Researcher: The target is an NAD(P)H-dependent FMN reductase from Sphingomonadaceae, possibly just one domain of it, and the binder is a nanobody.

Target sequence: MATTIGIIAGSAREGSLNVRLAELIAERLAQGGKAVWQASHADLDLPIFHGDLERTVFPAAALALKQRIAACDALVLVSPEYNSSVAPLLKNALDWASRSTGDEMALAVSAFRGKPVLLASATPGPGAGIRVLGHLRQIVQALQMLALPIELRVGNALAVFGGDVPDALTGQIALACDSLVDLAERLRP

Starting nanobody: QVQLVESGGGLVQAGGSLRLSCAASRRTSSIYYMAWFRQAPGKEREFVAKIRWRDGSTTYGDSVKGRFTISRDKGKNTVYLQMDSLKPEDTAVYYCAALVADVDGGFKEYSMYWGQGTQVTVSS

Backbone model:
Amino acid sequence: MATTIGIIAGSAREGSLNVRLAELIAERLAQGGKAVWQASHADLDLPIFHGDLERTVFPAAALALKQRIAACDALVLVSPEYNSSVAPLLKNALDWASRSTGDEMALAVSAFRGKPVLLASATPGPGAGIRVLGHLRQIVQALQMLALPIELRVGNALAVFGGDVPDALTGQIALACDSLVDLAERLRP
Amino acid sequence: QVQLVESGGGLVQAGGSLRLSCAASRRTSSIYYMAWFRQAPGKEREFVAKIRWRDGSTTYGDSVKGRFTISRDKGKNTVYLQMDSLKPEDTAVYYCAALVADVDGGFKEYSMYWGQGTQVTVSS
């Protein structure tokens, strides 16, 4: 069966840079014969997480996202940098998908535990998402994921994506995707 | 499932031209791009050109820039590769590919489809 990679981009309507980066990653993975899914904006349009909602009306979309995450062999998380940190759309999706459901023990983080993850960000300025990716690395560590040492950081992304994508970036995407796939495939039974 | 049917390959003398065609078997608004790759004997598959379906923007491999032109006919679900100034090193099997992004259950599902390939041989 083909290795399955899920992509979650935390940009909604204004995140064309991070959606573009997610698309480039999806292209490379699919070209390599991998099954690739990407959460759409509608899949991430979840109510803001809080415990009362969890107990009363667990959103069907959150459960569907959790099930997709649980079934895939690796994740790619792509976030813009908002206030030096993770976009709320992405953080909220992770908050919902990490909740225990059914017969799971509390704090099992079953959809995430042991799953390889590639972290990525594109910013219009030169910062390249170095702060957001540091925060995201701590988050995925708490989810007990296996974060790659390689990150994809694209600064000045308006210029970078304004024409042909530079060969250097295409090469970095290929290297990161290949590393993610190699780790995921080594961990498969 | 999308089937890709290539045509237009053959034998041509160096300096000559060929035009490849690839038709997709079904109409779909979910084609993200169509592309050409090639594989010469003893070499790995090499990217040649791609065209984004929605806006027509193109990307070329370095070895073919200025000599090859990719274009599309959305009405026929067909992509073309015009190959000019051909060189013996362009000899390869040329593969059509399509990246399709379908929506299933709200998620975007990416699938790459490949044609069977068409031989291009450039004689010196």

Numbering runs sequentially along each chain. Where is the site?

Modeller: It spans a target helix carrying Glu23 and Glu27, a strand from Val36 to Ala39, and a patch around Trp37, Leu65 and Arg68. The nanobody's CDR3 pairs with the strand's backbone. All structures and binding effects here are computed, not measured.

Researcher: The first step swaps Phe107 to Ile in CDR3. What happens?

Modeller: Phe107 rests against the target's Trp37, Ala39, Asp43, Leu65 and Arg68, with a backbone hydrogen bond to Asp43. The swap is predicted to weaken binding, and no reliable pose emerges. A branched side chain probably cannot cover this patch as a flat ring does.

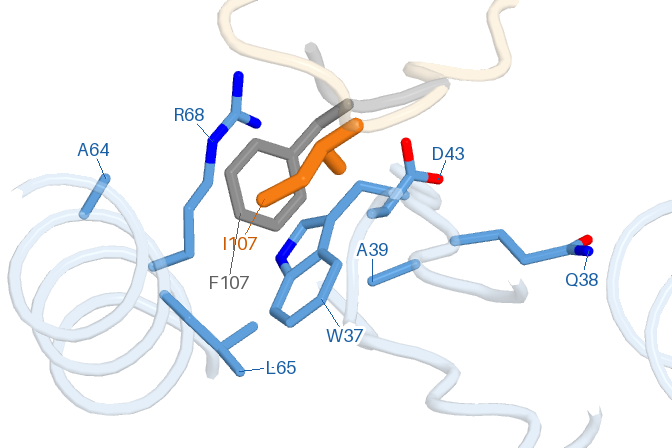
Phe107 to Ile, with the old side chain gray, the new one orange, and target residues including Trp37, Leu65 and Arg68 blue. Here and below, any dashes link polar atoms that lie close in one sampled model; the text goes by what most predictions agree on, which may be fewer bonds.

Researcher: What if Phe107 to Ile comes with Arg52 to Tyr in CDR2?

Modeller: Arg52 sits near a like charge, the target's Arg20. The pair is predicted to weaken binding and leaves the placement uncertain. Any relief from repulsion seems too small to offset losing the ring.

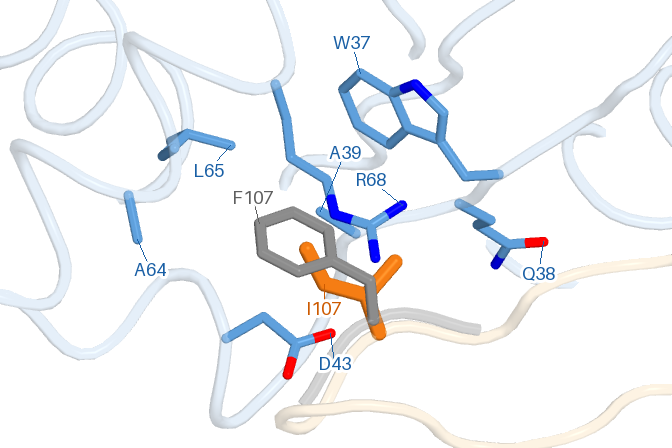
Phe107 to Ile beside the target's Trp37, Ala39 and Leu65.

Researcher: How about Lys50 to Asn, Gly106 to Glu and Phe107 to His?

Modeller: Lys50 in CDR2 forms a salt bridge with target Glu27, and Gly106, beside the Phe107 ring, makes a backbone hydrogen bond to target Ser40. Weaker binding is predicted, without a dependable pose. The lost bridge, a more polar ring or a new acid near target Asp43 could each contribute.

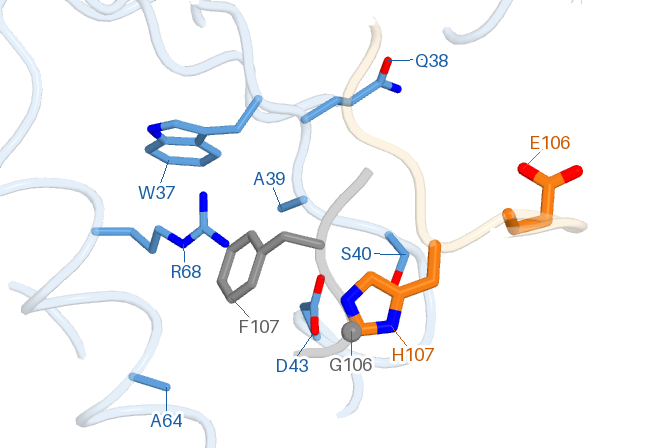
Phe107 to His and Gly106 to Glu, laid onto the earlier pose near target Trp37, Ser40 and Asp43.

Researcher: And Tyr33 to His in CDR1, with Tyr110 to Asp in CDR3?

Modeller: Tyr33 leans on target Glu27. Tyr110 contacts target Ala26, Val36 and Gln38, hydrogen bonding to the latter two. These swaps are predicted to weaken binding greatly, and the pose is unresolved. Aspartate would plausibly give up packing while bringing negative charge toward an acidic helix.

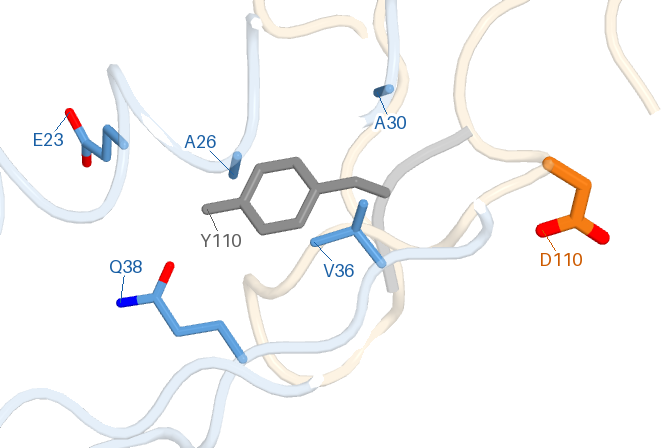
Tyr110 to Asp, overlaid on the earlier pose by target Glu23, Ala26 and Val36.

Researcher: What about Tyr33 to Lys, Lys108 to Pro and Glu109 to Arg?

Modeller: Besides Tyr33's contact with target Glu27, Lys108 pairs backbones with target Gln38, and Glu109 forms a salt bridge with target Arg68. The prediction is much weaker binding, with no trustworthy placement. Proline may disrupt the strand pairing and arginine may repel Arg68, though the effects are not separated.

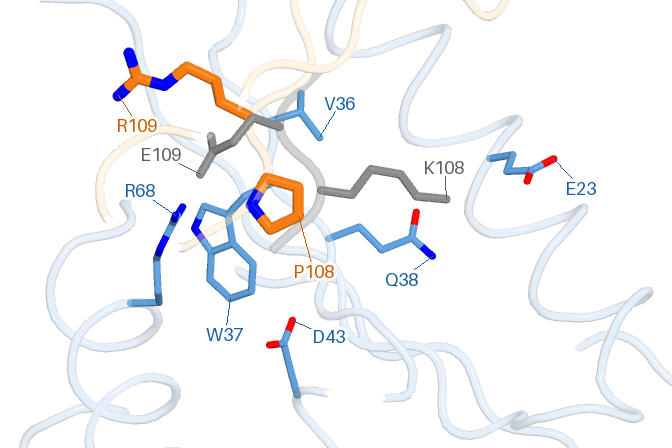
Lys108 to Pro and Glu109 to Arg, set onto the earlier pose near target Gln38 and Arg68.

Researcher: Suppose the swaps are Gly106 to Asn and Phe107 to Val.

Modeller: The old residues hold target Ser40 and the Trp37 patch, respectively. This step is predicted to weaken binding, so the start remains the current lead. The new contacts are uncertain, but valine is probably too small for the patch.

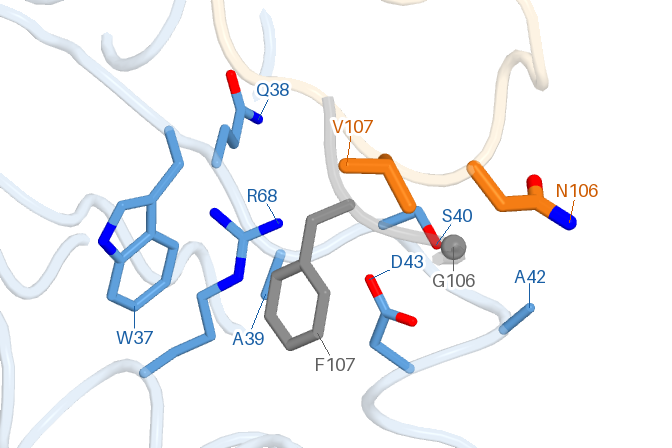
Phe107 to Val and Gly106 to Asn, laid onto the earlier pose by target Trp37, Ser40 and Asp43.

Researcher: What do Thr59 to Asn in CDR2 and Tyr110 to Trp do?

Modeller: Thr59 only grazes target Asp164, while Tyr110 lies between the target's helix and strand. Together the swaps are predicted to strengthen binding greatly, and both enter the current lead. Asn59 hydrogen bonds to Asp164. Trp110 keeps the bonds to target Val36 and Gln38 and reaches Glu23, while the binder's Tyr33 gains a hydrogen bond to target Glu27. The larger ring may fill the space better, but neither swap can take sole credit.

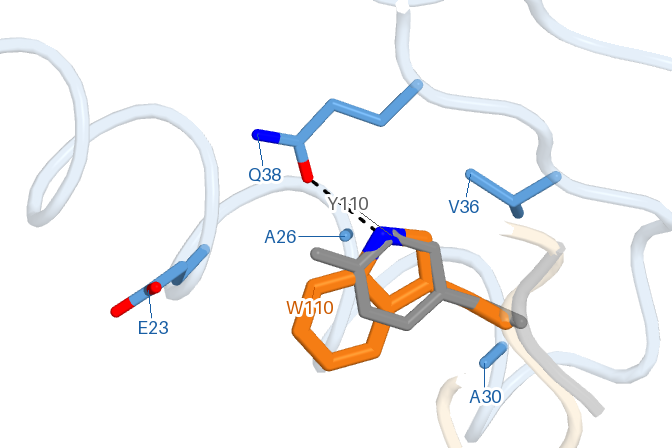
Tyr110 to Trp among target Glu23, Ala26, Val36 and Gln38.

Researcher: From there, what about Tyr33 to Asn, Gly106 to Pro and Lys108 to Arg?

Modeller: The old residues hydrogen bond to target Glu27, Ser40 and Gln38, respectively. Stronger binding is predicted, and all three swaps carry forward. Asn33 keeps the Glu27 bond, while Pro106 loses the Ser40 bond and brushes target Asp43. Arg108 retains the backbone pairing and adds a salt bridge to target Glu23, a plausible source of the gain.

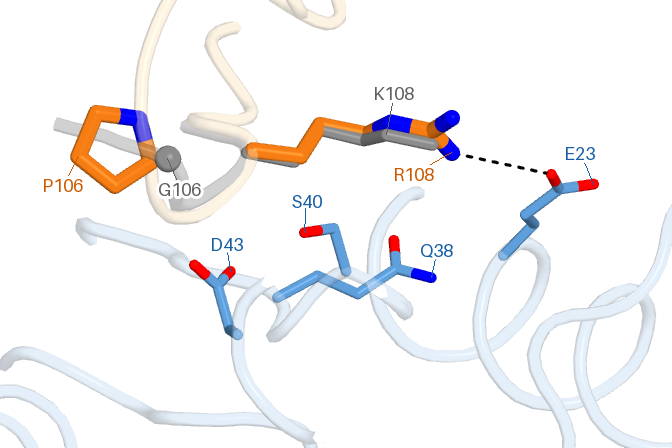
Lys108 to Arg and Gly106 to Pro with target Glu23, Gln38, Ser40 and Asp43.

Researcher: And Phe107 to Tyr alone?

Modeller: Phe107 still covers its patch, now including target Ala64. Adding the hydroxyl is predicted to weaken binding sharply, leaving no credible pose. The patch may lack room or a partner for a polar tip, so an aromatic ring alone seems insufficient.

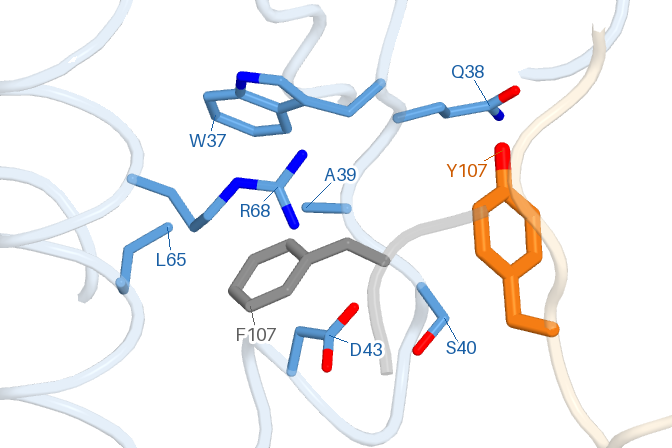
Phe107 to Tyr, overlaid on the earlier pose by target Trp37, Leu65 and Arg68.

Researcher: What happens on reverting Asn59 to Thr and Trp110 to Tyr?

Modeller: In the current lead, Asn59 just skims target Asp164 and Val165, while Trp110 presses on target Glu23, Ala26, Val36 and Gln38. Predicted binding weakens greatly. Thr59 grazes Asp164 and Tyr110 keeps its strand bonds, but the pose shifts, and the binder's Tyr32 and Arg108 lose their bonds to Glu23. Tryptophan may help seat its neighbours, although again both positions change together.

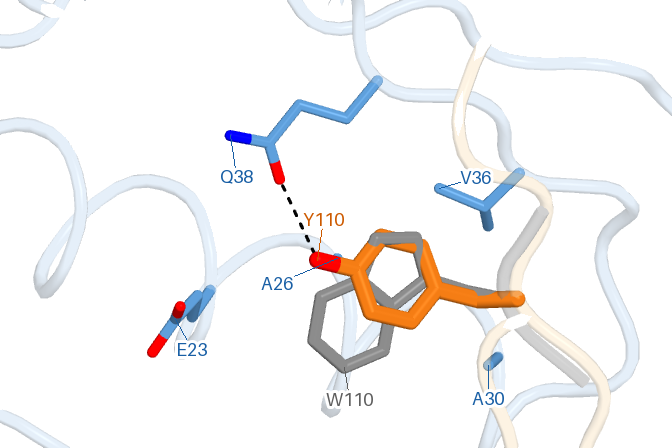
Trp110 to Tyr near target Glu23, Ala26, Val36 and Gln38.

Researcher: How does Tyr32 to Arg in CDR1 fare with Phe107 to Gln?

Modeller: Tyr32 hydrogen bonds to target Arg20 and Glu23, and Phe107 occupies the Trp37 patch. The step is predicted to weaken binding severely. The nanobody adopts another pose, with Arg32 against target Pro124 and Gln107 lightly touching target Tyr82 and Asn83. This suggests the original site has lost its anchors.

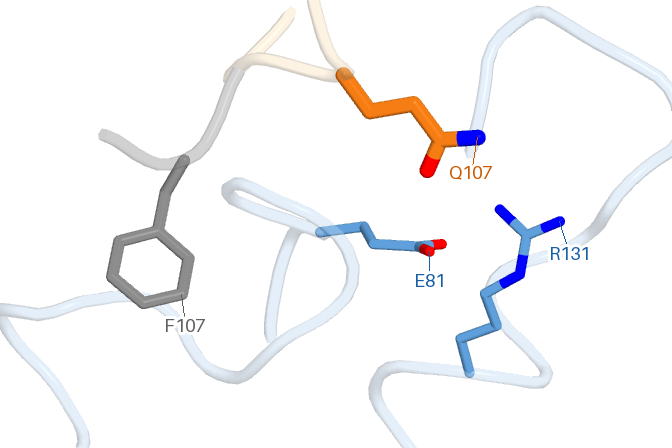
Phe107 to Gln, with the old binder laid onto the new pose near target Glu81 and Arg131.

Researcher: What about Phe107 to Ile with Trp110 to Tyr?

Modeller: These rings flank the target strand, one by Trp37 and the other by Ala26. Far weaker binding is predicted. In a different pose, Ile107 meets target Tyr82, and Tyr110 meets target Leu17 and Pro124. Shrinking both side chains likely costs too much packing at the original site.

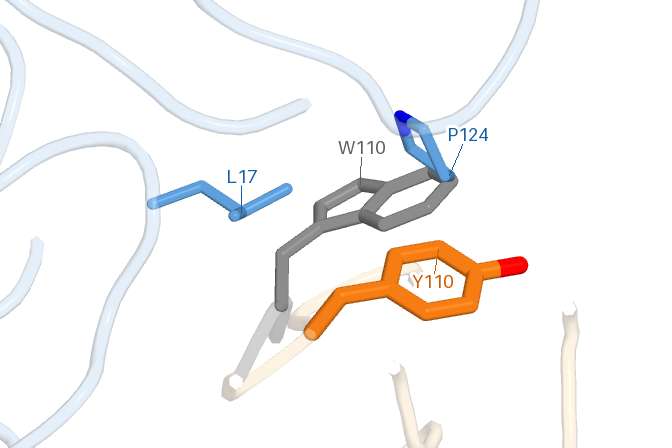
Trp110 to Tyr, with the old binder overlaid on the new pose by target Leu17 and Pro124.

Researcher: And Phe107 to Ile by itself, on the current lead?

Modeller: Phe107 contacts the same patch, and this time Trp110 stays. The swap is predicted to weaken binding greatly, with no settled pose. The gains elsewhere apparently cannot replace the phenyl ring.

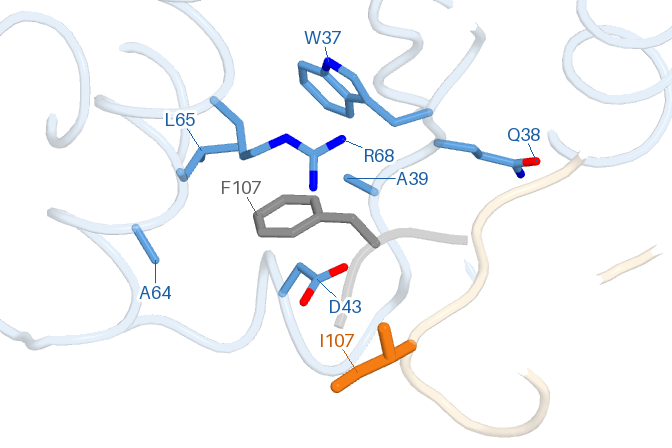
Phe107 to Ile, set onto the earlier pose among target Trp37, Ala64, Leu65 and Arg68.

Researcher: What does Asp102 to Thr do in CDR3?

Modeller: Asp102 has no lasting contact with the target. The swap is predicted to strengthen binding and joins the current lead. Thr102 has no such contact either, so its own contacts do not explain the result. Elsewhere, Asp104 gains a salt bridge to target Arg68, and Pro106 pairs backbones with target Ser40 and settles against Asp43. Phe107 and Arg108 lose packing against target Asp43 and Gln38, respectively. The loop may have adjusted its shape.

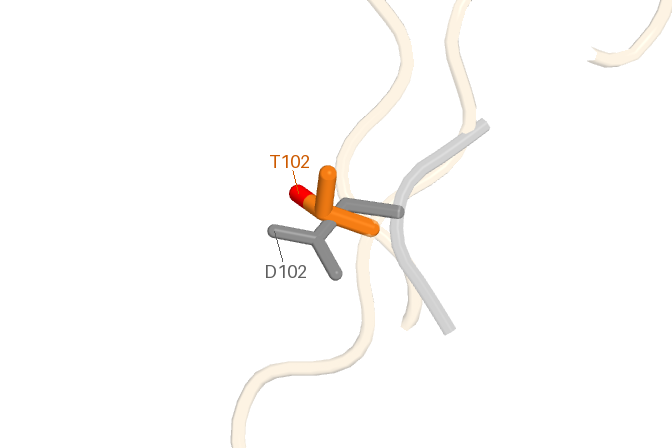
Asp102 to Thr, with no target residue close enough to draw.

Researcher: What about Lys50 to Leu, Arg54 to Pro and Pro106 to Ile?

Modeller: In CDR2, Lys50 and Arg54 form salt bridges with target Glu27 and Glu14. Pro106 contacts target Ser40, Asp43 and Leu44. The combination is predicted to weaken binding greatly. The pose changes, with Leu50 on target Leu158 and Ala159, Ile106 grazing target Asn83, and Pro54 lacking a steady partner. Losing the charge pairing probably contributes.

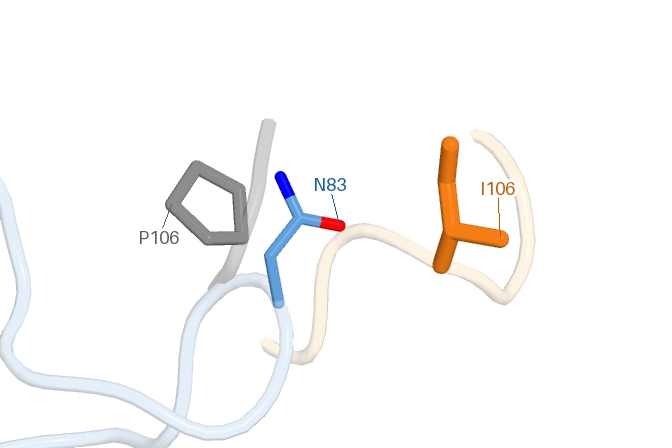
Pro106 to Ile, with the old binder laid onto the new pose near target Asn83.

Researcher: Which design is best overall?

Modeller: The one carrying Tyr33 to Asn, Thr59 to Asn, Asp102 to Thr, Gly106 to Pro, Lys108 to Arg and Tyr110 to Trp. It is predicted to bind far more strongly than the start, with a confidently modelled interface.

Final nanobody: QVQLVESGGGLVQAGGSLRLSCAASRRTSSIYNMAWFRQAPGKEREFVAKIRWRDGSTNYGDSVKGRFTISRDKGKNTVYLQMDSLKPEDTAVYYCAALVATVDGPFREWSMYWGQGTQVTVSS

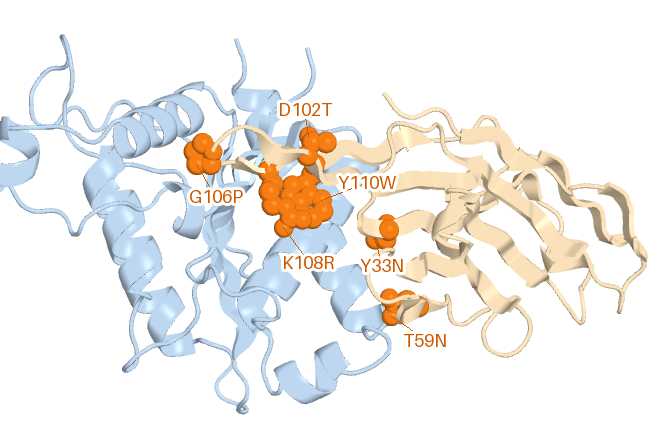
The whole final complex, with the target pale blue, the binder pale orange and the changed side chains as orange spheres.

Researcher: So what does this target want from a binder?

Modeller: The predictions favor a CDR3 that pairs with the target strand through positions 108 and 110, with a ring on either side. Phenylalanine suits 107, where every replacement tried fares worse, including isoleucine and tyrosine on their own. Tryptophan is favored at 110, though tested alongside Asn59.

Around that core, they favor partners for the target's acids: Tyr32 and Arg108 for Glu23, Asn33 and Lys50 for Glu27, Arg54 for Glu14, and Asn59 for Asp164. The binder's Asp104 and Glu109 complement target Arg68, while Thr102 helps indirectly and Pro106 is accommodated. On the less direct evidence of combined swaps, they favor avoiding an acid at 110, proline at 108, a positive charge at 109 and loss of the CDR2 salt bridges.